A binder at this site faced a mixed chemical problem: greasy side chains from helices and strands lay among glutamines, a serine and exposed backbone. Covering nonpolar surface releases water, but any polar group buried along with it needs a new hydrogen-bond partner. The target was a DUF1795 domain-containing protein from Winslowiella, possibly a single domain of it, and the binder was a nanobody. All structures and binding effects here were model predictions, and experiments might show otherwise.

Target sequence: MEYHIQEGTFSVGEKSWLDNSLNILRNDQDDISIIISRGPIPPDCDFEQAFNQQWSTLREQMGKVKQSAFERVSAGPLRQIRAIEVASEFEHHGQYLFQRQLAVQVPDSAVLLVVTYSSQHAFSEQDLQHWEELKSTLILNATDRTSEP

Starting nanobody: EVQLVESGGGLVRAGGSLRLSCAASLRTPALRIYAMGWFRQDPGKEREFVAAINWNGGSTSYPDSVKGRFTISKDNARNAVYLQMNNLKPEDTAVYYCAVTVFSFIMPVDFDYWGQGTQVTVSS

Predicted complex (target, then binder):
Amino acid sequence: MEYHIQEGTFSVGEKSWLDNSLNILRNDQDDISIIISRGPIPPDCDFEQAFNQQWSTLREQMGKVKQSAFERVSAGPLRQIRAIEVASEFEHHGQYLFQRQLAVQVPDSAVLLVVTYSSQHAFSEQDLQHWEELKSTLILNATDRTSEP
Amino acid sequence: EVQLVESGGGLVRAGGSLRLSCAASLRTPALRIYAMGWFRQDPGKEREFVAAINWNGGSTSYPDSVKGRFTISKDNARNAVYLQMNNLKPEDTAVYYCAVTVFSFIMPVDFDYWGQGTQVTVSS
Repeated sequence: MEYHIQEGTFSVGEKSWLDNSLNILRNDQDDISIIISRGPIPPDCDFEQAFNQQWSTLREQMGKVKQSAFERVSAGPLRQIRAIEVASEFEHHGQYLFQRQLAVQVPDSAVLLVVTYSSQHAFSEQDLQHWEELKSTLILNATDRTSEP
Repeated sequence: EVQLVESGGGLVRAGGSLRLSCAASLRTPALRIYAMGWFRQDPGKEREFVAAINWNGGSTSYPDSVKGRFTISKDNARNAVYLQMNNLKPEDTAVYYCAVTVFSFIMPVDFDYWGQGTQVTVSS
């Protein structure tokens, strides 16, 4: 099996591997982090249920949380990607965080992909415009590819 | 929601050995163990780091006070860690707490959970 990273590929052999990878991009001048995480969708859930239920369960571990509704949105340049969006703010480990999150199902898989836009300050109009651009430019592997009939 | 179940504490004579065990139960697939470890505390004192093991790669960490005498190990299949304590001294007497750091891919933040503690008493 070939494993792909941003810098290239290598073989991990024929064993089964759980991919717990995490990508973190930071802009220290703007105090913005983009965190990309992934994990399983339980077999009896769709991705919307998985995200909503797991988020809500974990909220009990946190102090006071302000949260938007979970909203269905369309992402990507052709609005072809079905996603769930949520905004939140909360205190964690003595730091106050503001977040916007987009959750999608990786095509043809039981994998939930979560993109988190995070900062210690309330988002400016410029930050929110950047978030909208991030959502509108998202392209997933195998999405709208002509590799299948 | 993580539950930690500790065992293996007790009374032992100086120079003896004990093995502590701790198993973590993860109630949601959104959580992953990053690390597990042990801390100890005497009444009226601050909690002291004793040992930690990273869940990926298995690297370990110890303070000088226990290095060479204590060994932490893990069992990924059981979500468990073990602390082998050899050549015990009276100053090792404390309540030993299991701790786990988990990461939620949903939030995404880490969470720390603590066990109830198990008493280790080392007599002279």

Numbering ran sequentially along each chain, without an antibody scheme. Every edit was made in the binder, on the best design so far, called the incumbent.

The first design was p.Pro29Leu + p.Phe105Leu + p.Pro108Tyr. In CDR1, Pro29 had touched target Gln54. In CDR3, Phe105 had covered target Arg38, Gly39, Pro40, Leu112 and Val114, its backbone bonded to Ser37, while Pro108 had met target Ile35 and Thr116. Note that these edits were expected to weaken the complex greatly. No reliable pose emerged; lost aromatic surface or crowding at 108 could have been responsible.

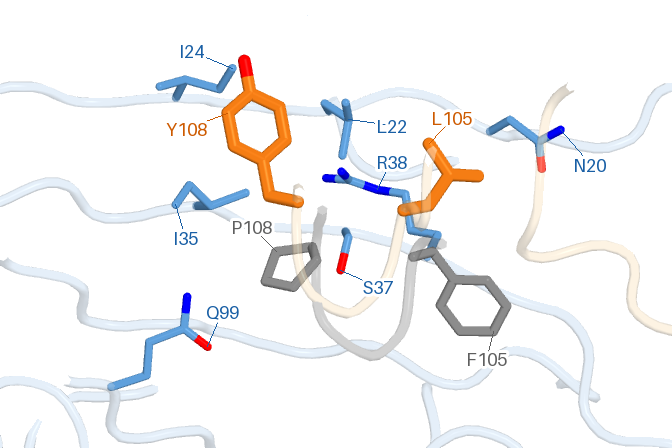
Edits p.Phe105Leu + p.Pro108Tyr near target Ile35, Ser37 and Arg38, with old side chains gray, new ones orange and target residues blue. In every panel, a dashed line is a polar contact in that particular model; some don't hold up in repeat predictions, and the text doesn't count them.

Next came p.Ser104Gly + p.Asp110Glu + p.Phe111Trp, all in CDR3. Ser104 had grazed target Leu58, Asp110 had made a backbone hydrogen bond to target His92, and Phe111 had rested on target Met62 and His92. As a result, much predicted affinity was lost. The binder could not be placed confidently, perhaps because glycine loosened the loop or tryptophan was too bulky.

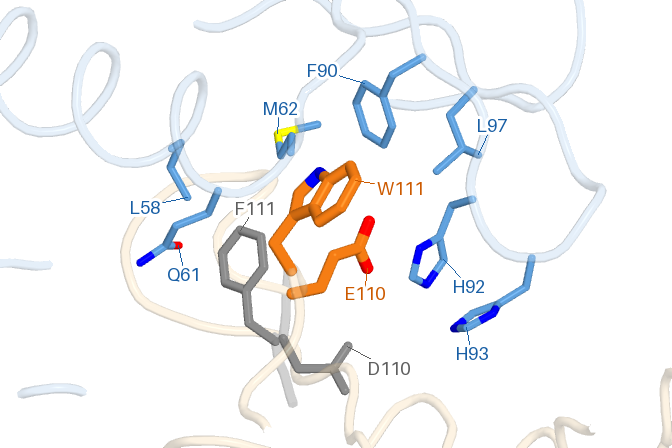
Edits p.Phe111Trp + p.Asp110Glu near target Met62 and His92.

In p.Val102Ala + p.Phe105Trp + p.Val109Ile, CDR3's Val102 had lacked a steady contact, Phe105 had covered the target strand around Gly39, and Val109 had touched target His92. The combination was a predicted gain for binding and became the incumbent. Ala102 made no steady contact, Trp105 kept phenylalanine's partners, and Ile109 added target Met62 and Phe90. Binder Ala30 lost its backbone bond to target Gln54, and binder Phe111 left target His92. Fuller nonpolar packing plausibly helped, though no single edit could be credited.

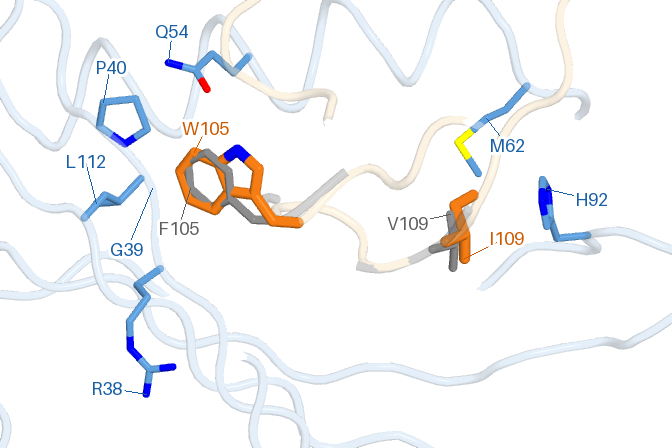
Edits p.Phe105Trp + p.Val109Ile near target Gly39, Pro40, Met62 and His92.

The design p.Trp105Phe + p.Ile109Leu + p.Phe111Pro altered the ring over target Gly39, the contact with target Phe90 and His92, and the ring now against target Leu58, Gln61 and Met62. As I read the prediction, it was a large loss for binding. The pose became uncertain. Since the starting nanobody had accommodated Phe105, suspicion fell more on the others, particularly proline, which removes a ring's broad face and constrains the backbone.

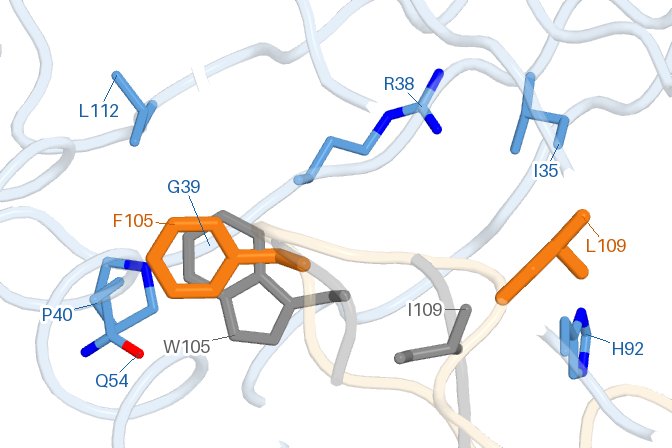
Edits p.Trp105Phe + p.Ile109Leu near target Gly39, Pro40 and His92.

Before p.Arg32Leu + p.Ser104Ile + p.Pro108Gln, CDR1's Arg32 had hydrogen-bonded to target Asn20 and the backbone of target Arg38. Ser104 had skimmed target Leu58, and Pro108 had sat on target Ile35 and Thr116. With these edits, affinity was expected to fall steeply. No dependable pose remained. Leucine could not supply arginine's hydrogen bonds, and the other replacements may have needed too much room.

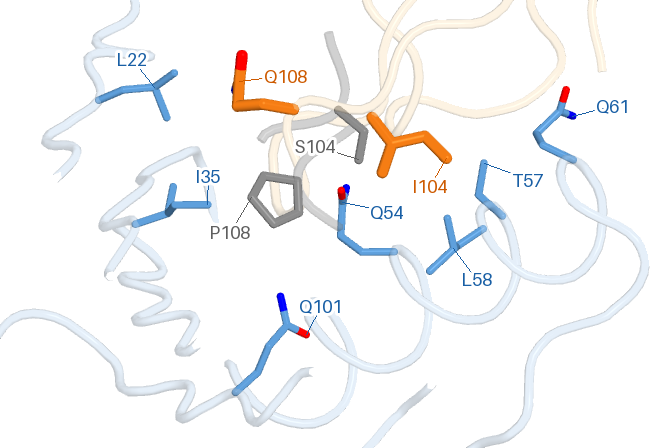
Edits p.Pro108Gln + p.Ser104Ile near target Ile35, Leu58 and Gln101.

In p.Ser104Gly + p.Ile106Thr + p.Tyr113Asn, the serine beside target Leu58 changed along with two other CDR3 residues. Ile106 had nestled against target Phe51, Gln54 and Trp55, its backbone bonded to Gln101; Tyr113 had touched and hydrogen-bonded to target Gln61. Note that the complex was predicted to be much weaker. Its arrangement was unresolved, but a hydroxyl would likely suit isoleucine's aromatic neighbors poorly.

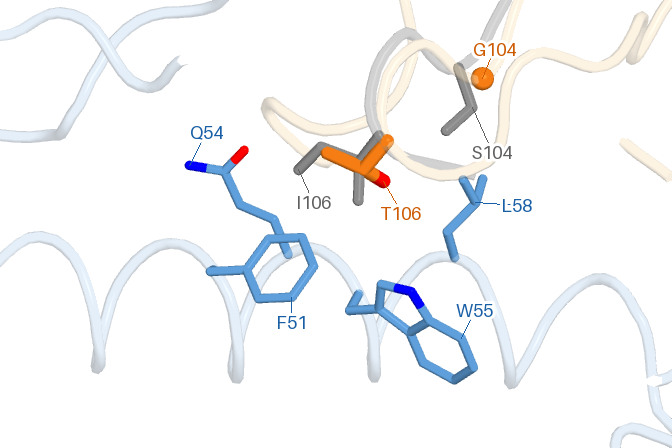
Edits p.Ile106Thr + p.Ser104Gly near target Phe51, Trp55 and Leu58.

With p.Phe103Met + p.Ile106Thr + p.Asp110Ala, the contacts at stake were CDR3's Phe103 on target Leu22, Ile106 on the target helix, and Asp110's backbone bond to target His92. Modelled affinity was largely lost as a result. Met103 had no steady partner, and Thr106 kept target Gln54 and Gln101 but lost Phe51 and Trp55. Ala110 preserved the backbone bond. Binder Trp105 gained target Gln54, while binder Met107 lost its bond to target Gln101. Reduced nonpolar burial seemed the likeliest cost.

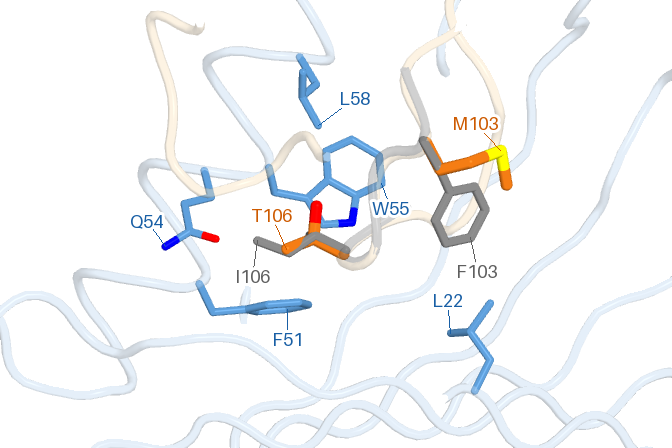
Edits p.Ile106Thr + p.Phe103Met near target Leu22, Phe51 and Trp55.

Then came p.Arg32Ala + p.Met107Ile + p.Ile109Ser. Arg32 had bridged target Asn20 and Arg38, and Ile109 had met target Met62, Phe90 and His92. CDR3's Met107 had lain against target Trp55, Leu58 and Met62, with backbone bonds to Gln99 and Gln101. The set was a heavy computed loss for binding. No credible pose was found; shorter side chains probably sacrificed both polar and greasy contacts.

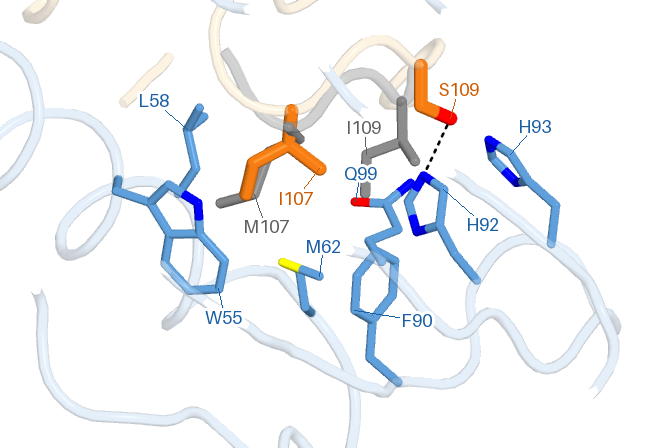
Edits p.Met107Ile + p.Ile109Ser near target Trp55, Met62 and Phe90.

The edits p.Leu31Gly + p.Ser104Thr + p.Phe111Val converged on target Leu58, which CDR1's Leu31 and CDR3's Phe111 had packed against and Ser104 had brushed. To my eye, the prediction showed a severe loss for binding. Placement was unreliable, possibly because glycine and valine left this helix poorly covered.

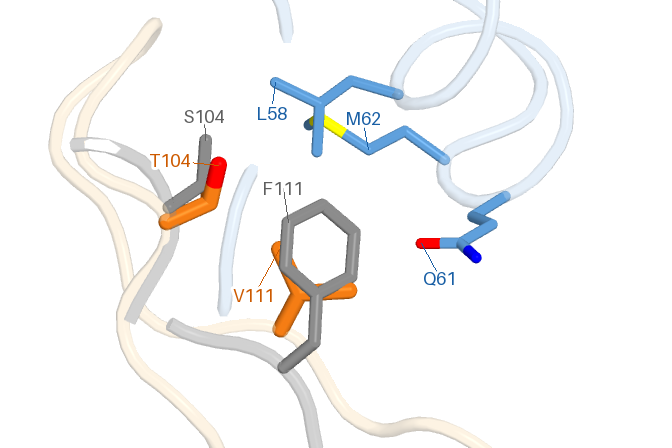
Edits p.Phe111Val + p.Ser104Thr near target Leu58, Gln61 and Met62.

In p.Leu31Val + p.Ile106Ser + p.Asp110Ser, the old residues had touched, respectively, target Leu58, the target's Phe51 and Trp55 patch, and target His92. Given these edits, affinity was predicted to drop sharply. The model settled on no trustworthy pose. Serine at 106, small and polar, was a reasonable suspect, echoing the threonine designs.

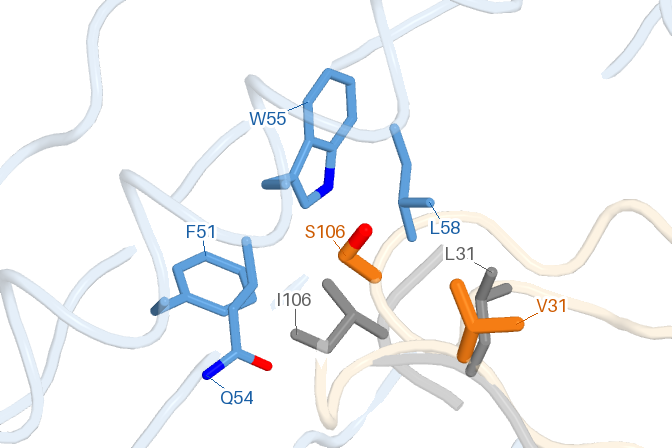
Edits p.Ile106Ser + p.Leu31Val, laid onto the incumbent's pose, near target Phe51, Trp55 and Leu58.

The design p.Tyr34Arg + p.Asn54Asp + p.Pro108Ala spanned all three CDRs. Tyr34 in CDR1 had grazed target Leu22, binder Asn54 in CDR2 had lacked a steady contact, and Pro108 had met target Ile35 and Thr116. Note that these edits were expected to strengthen the complex, making this the new incumbent. Ala108 kept proline's partners, while binder Arg34 and Asp54 had no steady ones. Framework Glu1 gained a backbone bond to target Gln61, and binder Met107 lost its bond to target Gln101. Alanine may have relaxed the loop, but the contacts did not clearly explain the gain.

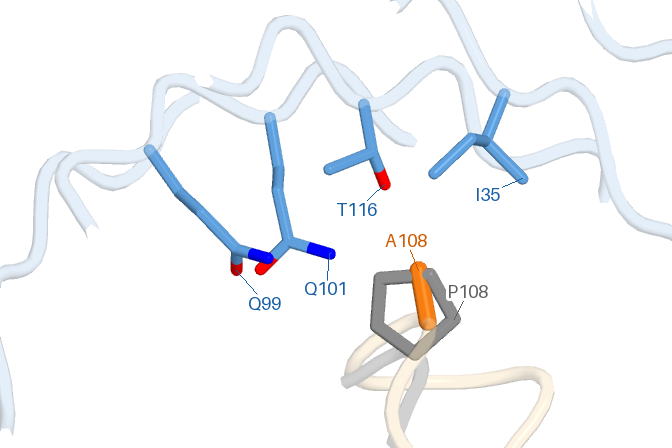
Edit p.Pro108Ala near target Ile35, Gln101 and Thr116.

Next, p.Ile106Ala + p.Ala108Asp + p.Phe111Ile replaced residues lying on the target's Phe51 and Trp55, Ile35 and Thr116, and Leu58 and Met62, respectively. In consequence, a great deal of predicted affinity was lost. No pose was convincing. Two side chains had shrunk, and burying a carboxylate beside target Ile35 was probably costly.

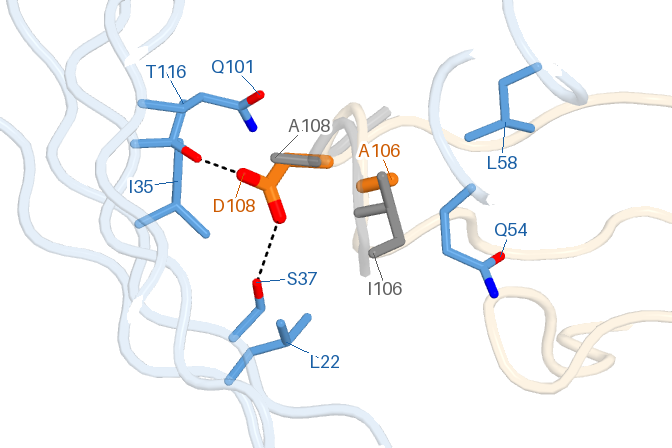
Edits p.Ile106Ala + p.Ala108Asp near target Ile35, Gln54 and Thr116.

In p.Ala35Asp + p.Trp105Phe + p.Ile109Val, binder Ala35 in CDR1 had made no steady contact, Trp105 had covered the target strand, and Ile109 had met target Met62, Phe90 and His92. The set was roughly binding-neutral in the model, so the incumbent stayed. Asp35 found no steady partner, Phe105 kept tryptophan's contacts, and Val109 lost only target Met62; binder Ala30 also left target Leu58. Restoring the original residues at 105 and 109 thus appeared tolerable, which tempered any credit given earlier to their larger replacements.

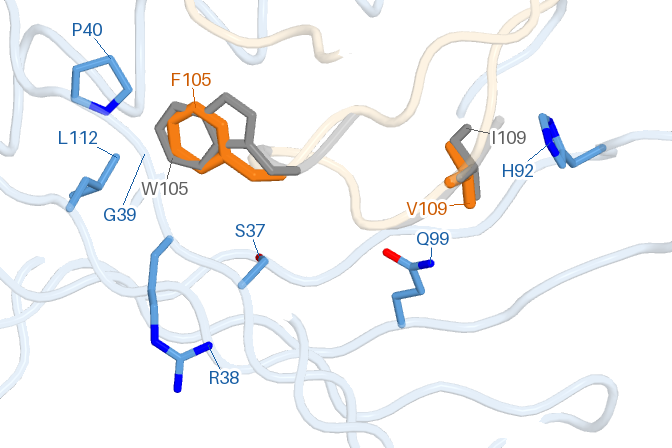
Edits p.Trp105Phe + p.Ile109Val near target Gly39, Pro40 and His92.

The design p.Ser104Asp + p.Trp105Tyr + p.Phe111Asn changed Ser104, at the edge of target Leu58, and the rings over target Gly39 and Met62. I took the prediction as a major loss for binding. The binder had no well-defined placement, perhaps because three more polar side chains now faced largely nonpolar surface.

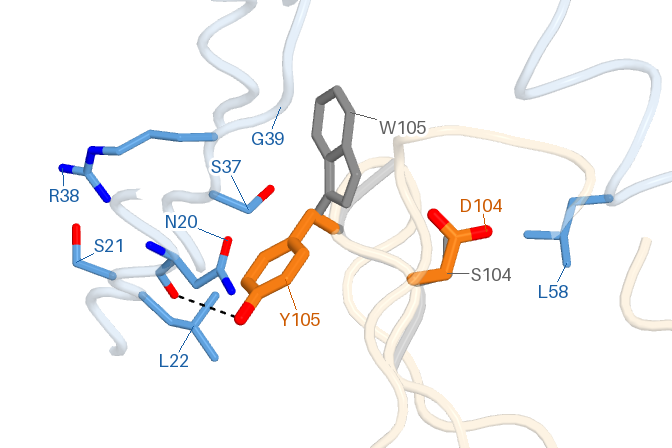
Edits p.Trp105Tyr + p.Ser104Asp near target Arg38, Gly39 and Leu58.

With p.Ser104Asn + p.Trp105Phe + p.Ala108Gly, the former contacts were target Leu58 (lightly), the target strand, and target Ile35 and Thr116. Under these edits, affinity was expected to decrease greatly. The pose was again doubtful. Phenylalanine had been tolerated at 105, so the likelier causes were losing alanine's methyl group or a serine that might have shaped the loop.

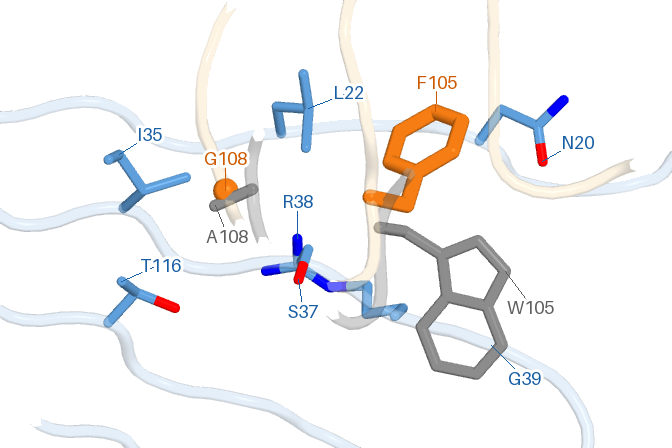
Edits p.Trp105Phe + p.Ala108Gly near target Ile35, Gly39 and Thr116.

In p.Arg32Ser + p.Met107Val + p.Phe111Tyr, Arg32 had bonded to target Asn20 and Arg38, while Met107 and Phe111 had shared target Leu58 and Met62. Note that a far weaker complex was predicted. No secure pose resulted. Serine and valine probably lacked the reach of the originals, which left the effect of tyrosine's hydroxyl unknown.

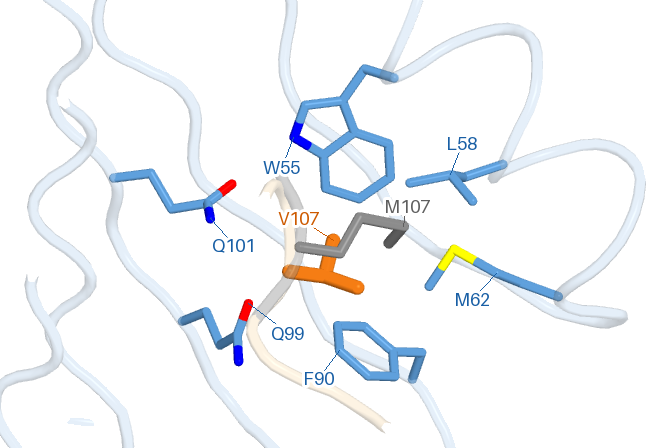
Edit p.Met107Val near target Trp55, Leu58 and Met62.

Before p.Leu31Phe + p.Trp105Tyr + p.Tyr113Glu, Leu31 had touched target Leu58, Trp105 had reached target Leu112 and Val114, and Tyr113 had bonded to target Gln61. As a result of the edits, computed affinity fell a long way. Phe31 retained target Leu58. Tyr105 stayed on the strand and bonded to the backbone of target Pro40, but lost Leu112 and Val114. Glu113 only skimmed target Gln61, and binder Glu1 lost its bond there too. The new hydrogen bond apparently could not repay these losses.

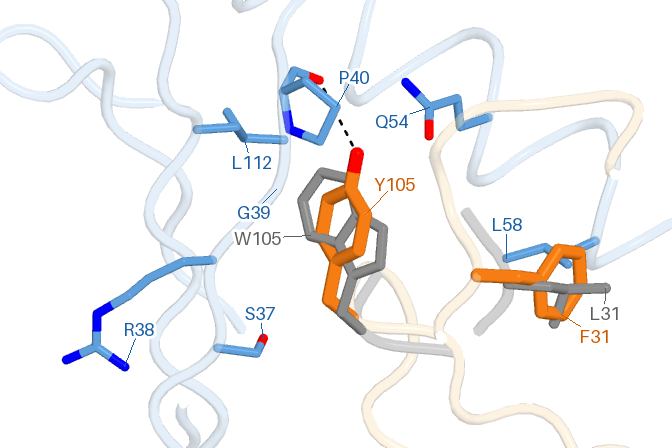
Edits p.Trp105Tyr + p.Leu31Phe near target Pro40, Leu58 and Leu112.

The design p.Trp105Leu + p.Ala108Ser + p.Ile109Leu altered contacts with the target's strand, its Ile35 and Thr116, and its Met62, Phe90 and His92, respectively. It was a large predicted loss for binding. Leu105 lost target Pro40, Leu112 and Val114, and Leu109 lost target Met62. Ser108 kept its partners and added a hydrogen bond to target Thr116, while binder Glu1 left target Thr57 and Gln61. Again, lost packing seemed to outweigh an added polar contact.

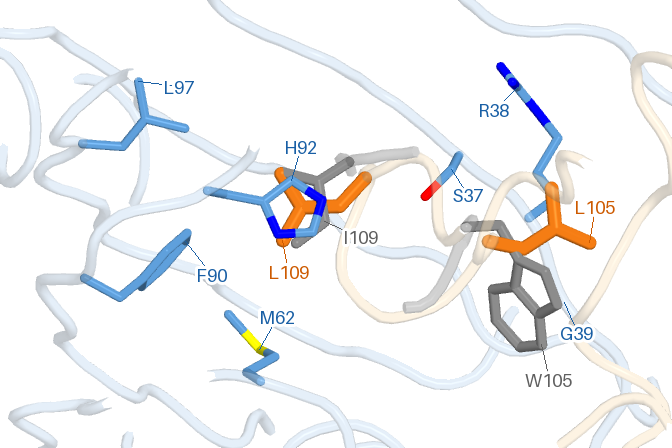
Edits p.Trp105Leu + p.Ile109Leu near target Gly39, Met62 and Phe90.

The best design overall carried p.Tyr34Arg + p.Asn54Asp + p.Val102Ala + p.Phe105Trp + p.Pro108Ala + p.Val109Ile. It was predicted to bind far better than the start, with moderate confidence in its modelled interface.

Its sequence: EVQLVESGGGLVRAGGSLRLSCAASLRTPALRIRAMGWFRQDPGKEREFVAAIDWNGGSTSYPDSVKGRFTISKDNARNAVYLQMNNLKPEDTAVYYCAVTAFSWIMAIDFDYWGQGTQVTVSS

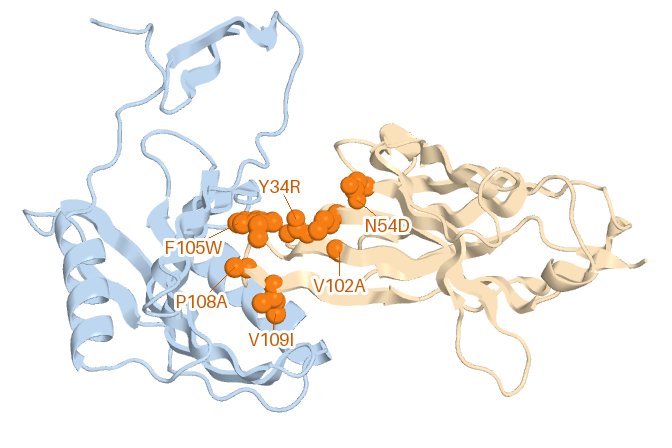
The whole final complex, with the target pale blue, the binder pale orange and side chains differing from the start as orange spheres.

Although edits always came in groups, the predictions favored a CDR3 that laid nonpolar side chains on the target while its backbone bonded to target Ser37, Gln99, Gln101 and His92. Binder position 105 suited tryptophan or phenylalanine, reaching target Leu112 and Val114. Ile106 and Met107 suited the helix around target Trp55, with Leu31 and Phe111 covering target Leu58, and Phe103 covering target Leu22. Position 108 favored compact alanine or proline, and 109 isoleucine or valine. At the polar rim, the predictions favored keeping Arg32 for target Asn20 and the Arg38 backbone, and Tyr113 for target Gln61. They argued against shrinking the nonpolar anchors, putting bulk or charge at 108, or trading packing for a hydrogen bond. They also favored leaving Ser104 alone: it hardly touched the target, yet every design that replaced it lost a dependable pose.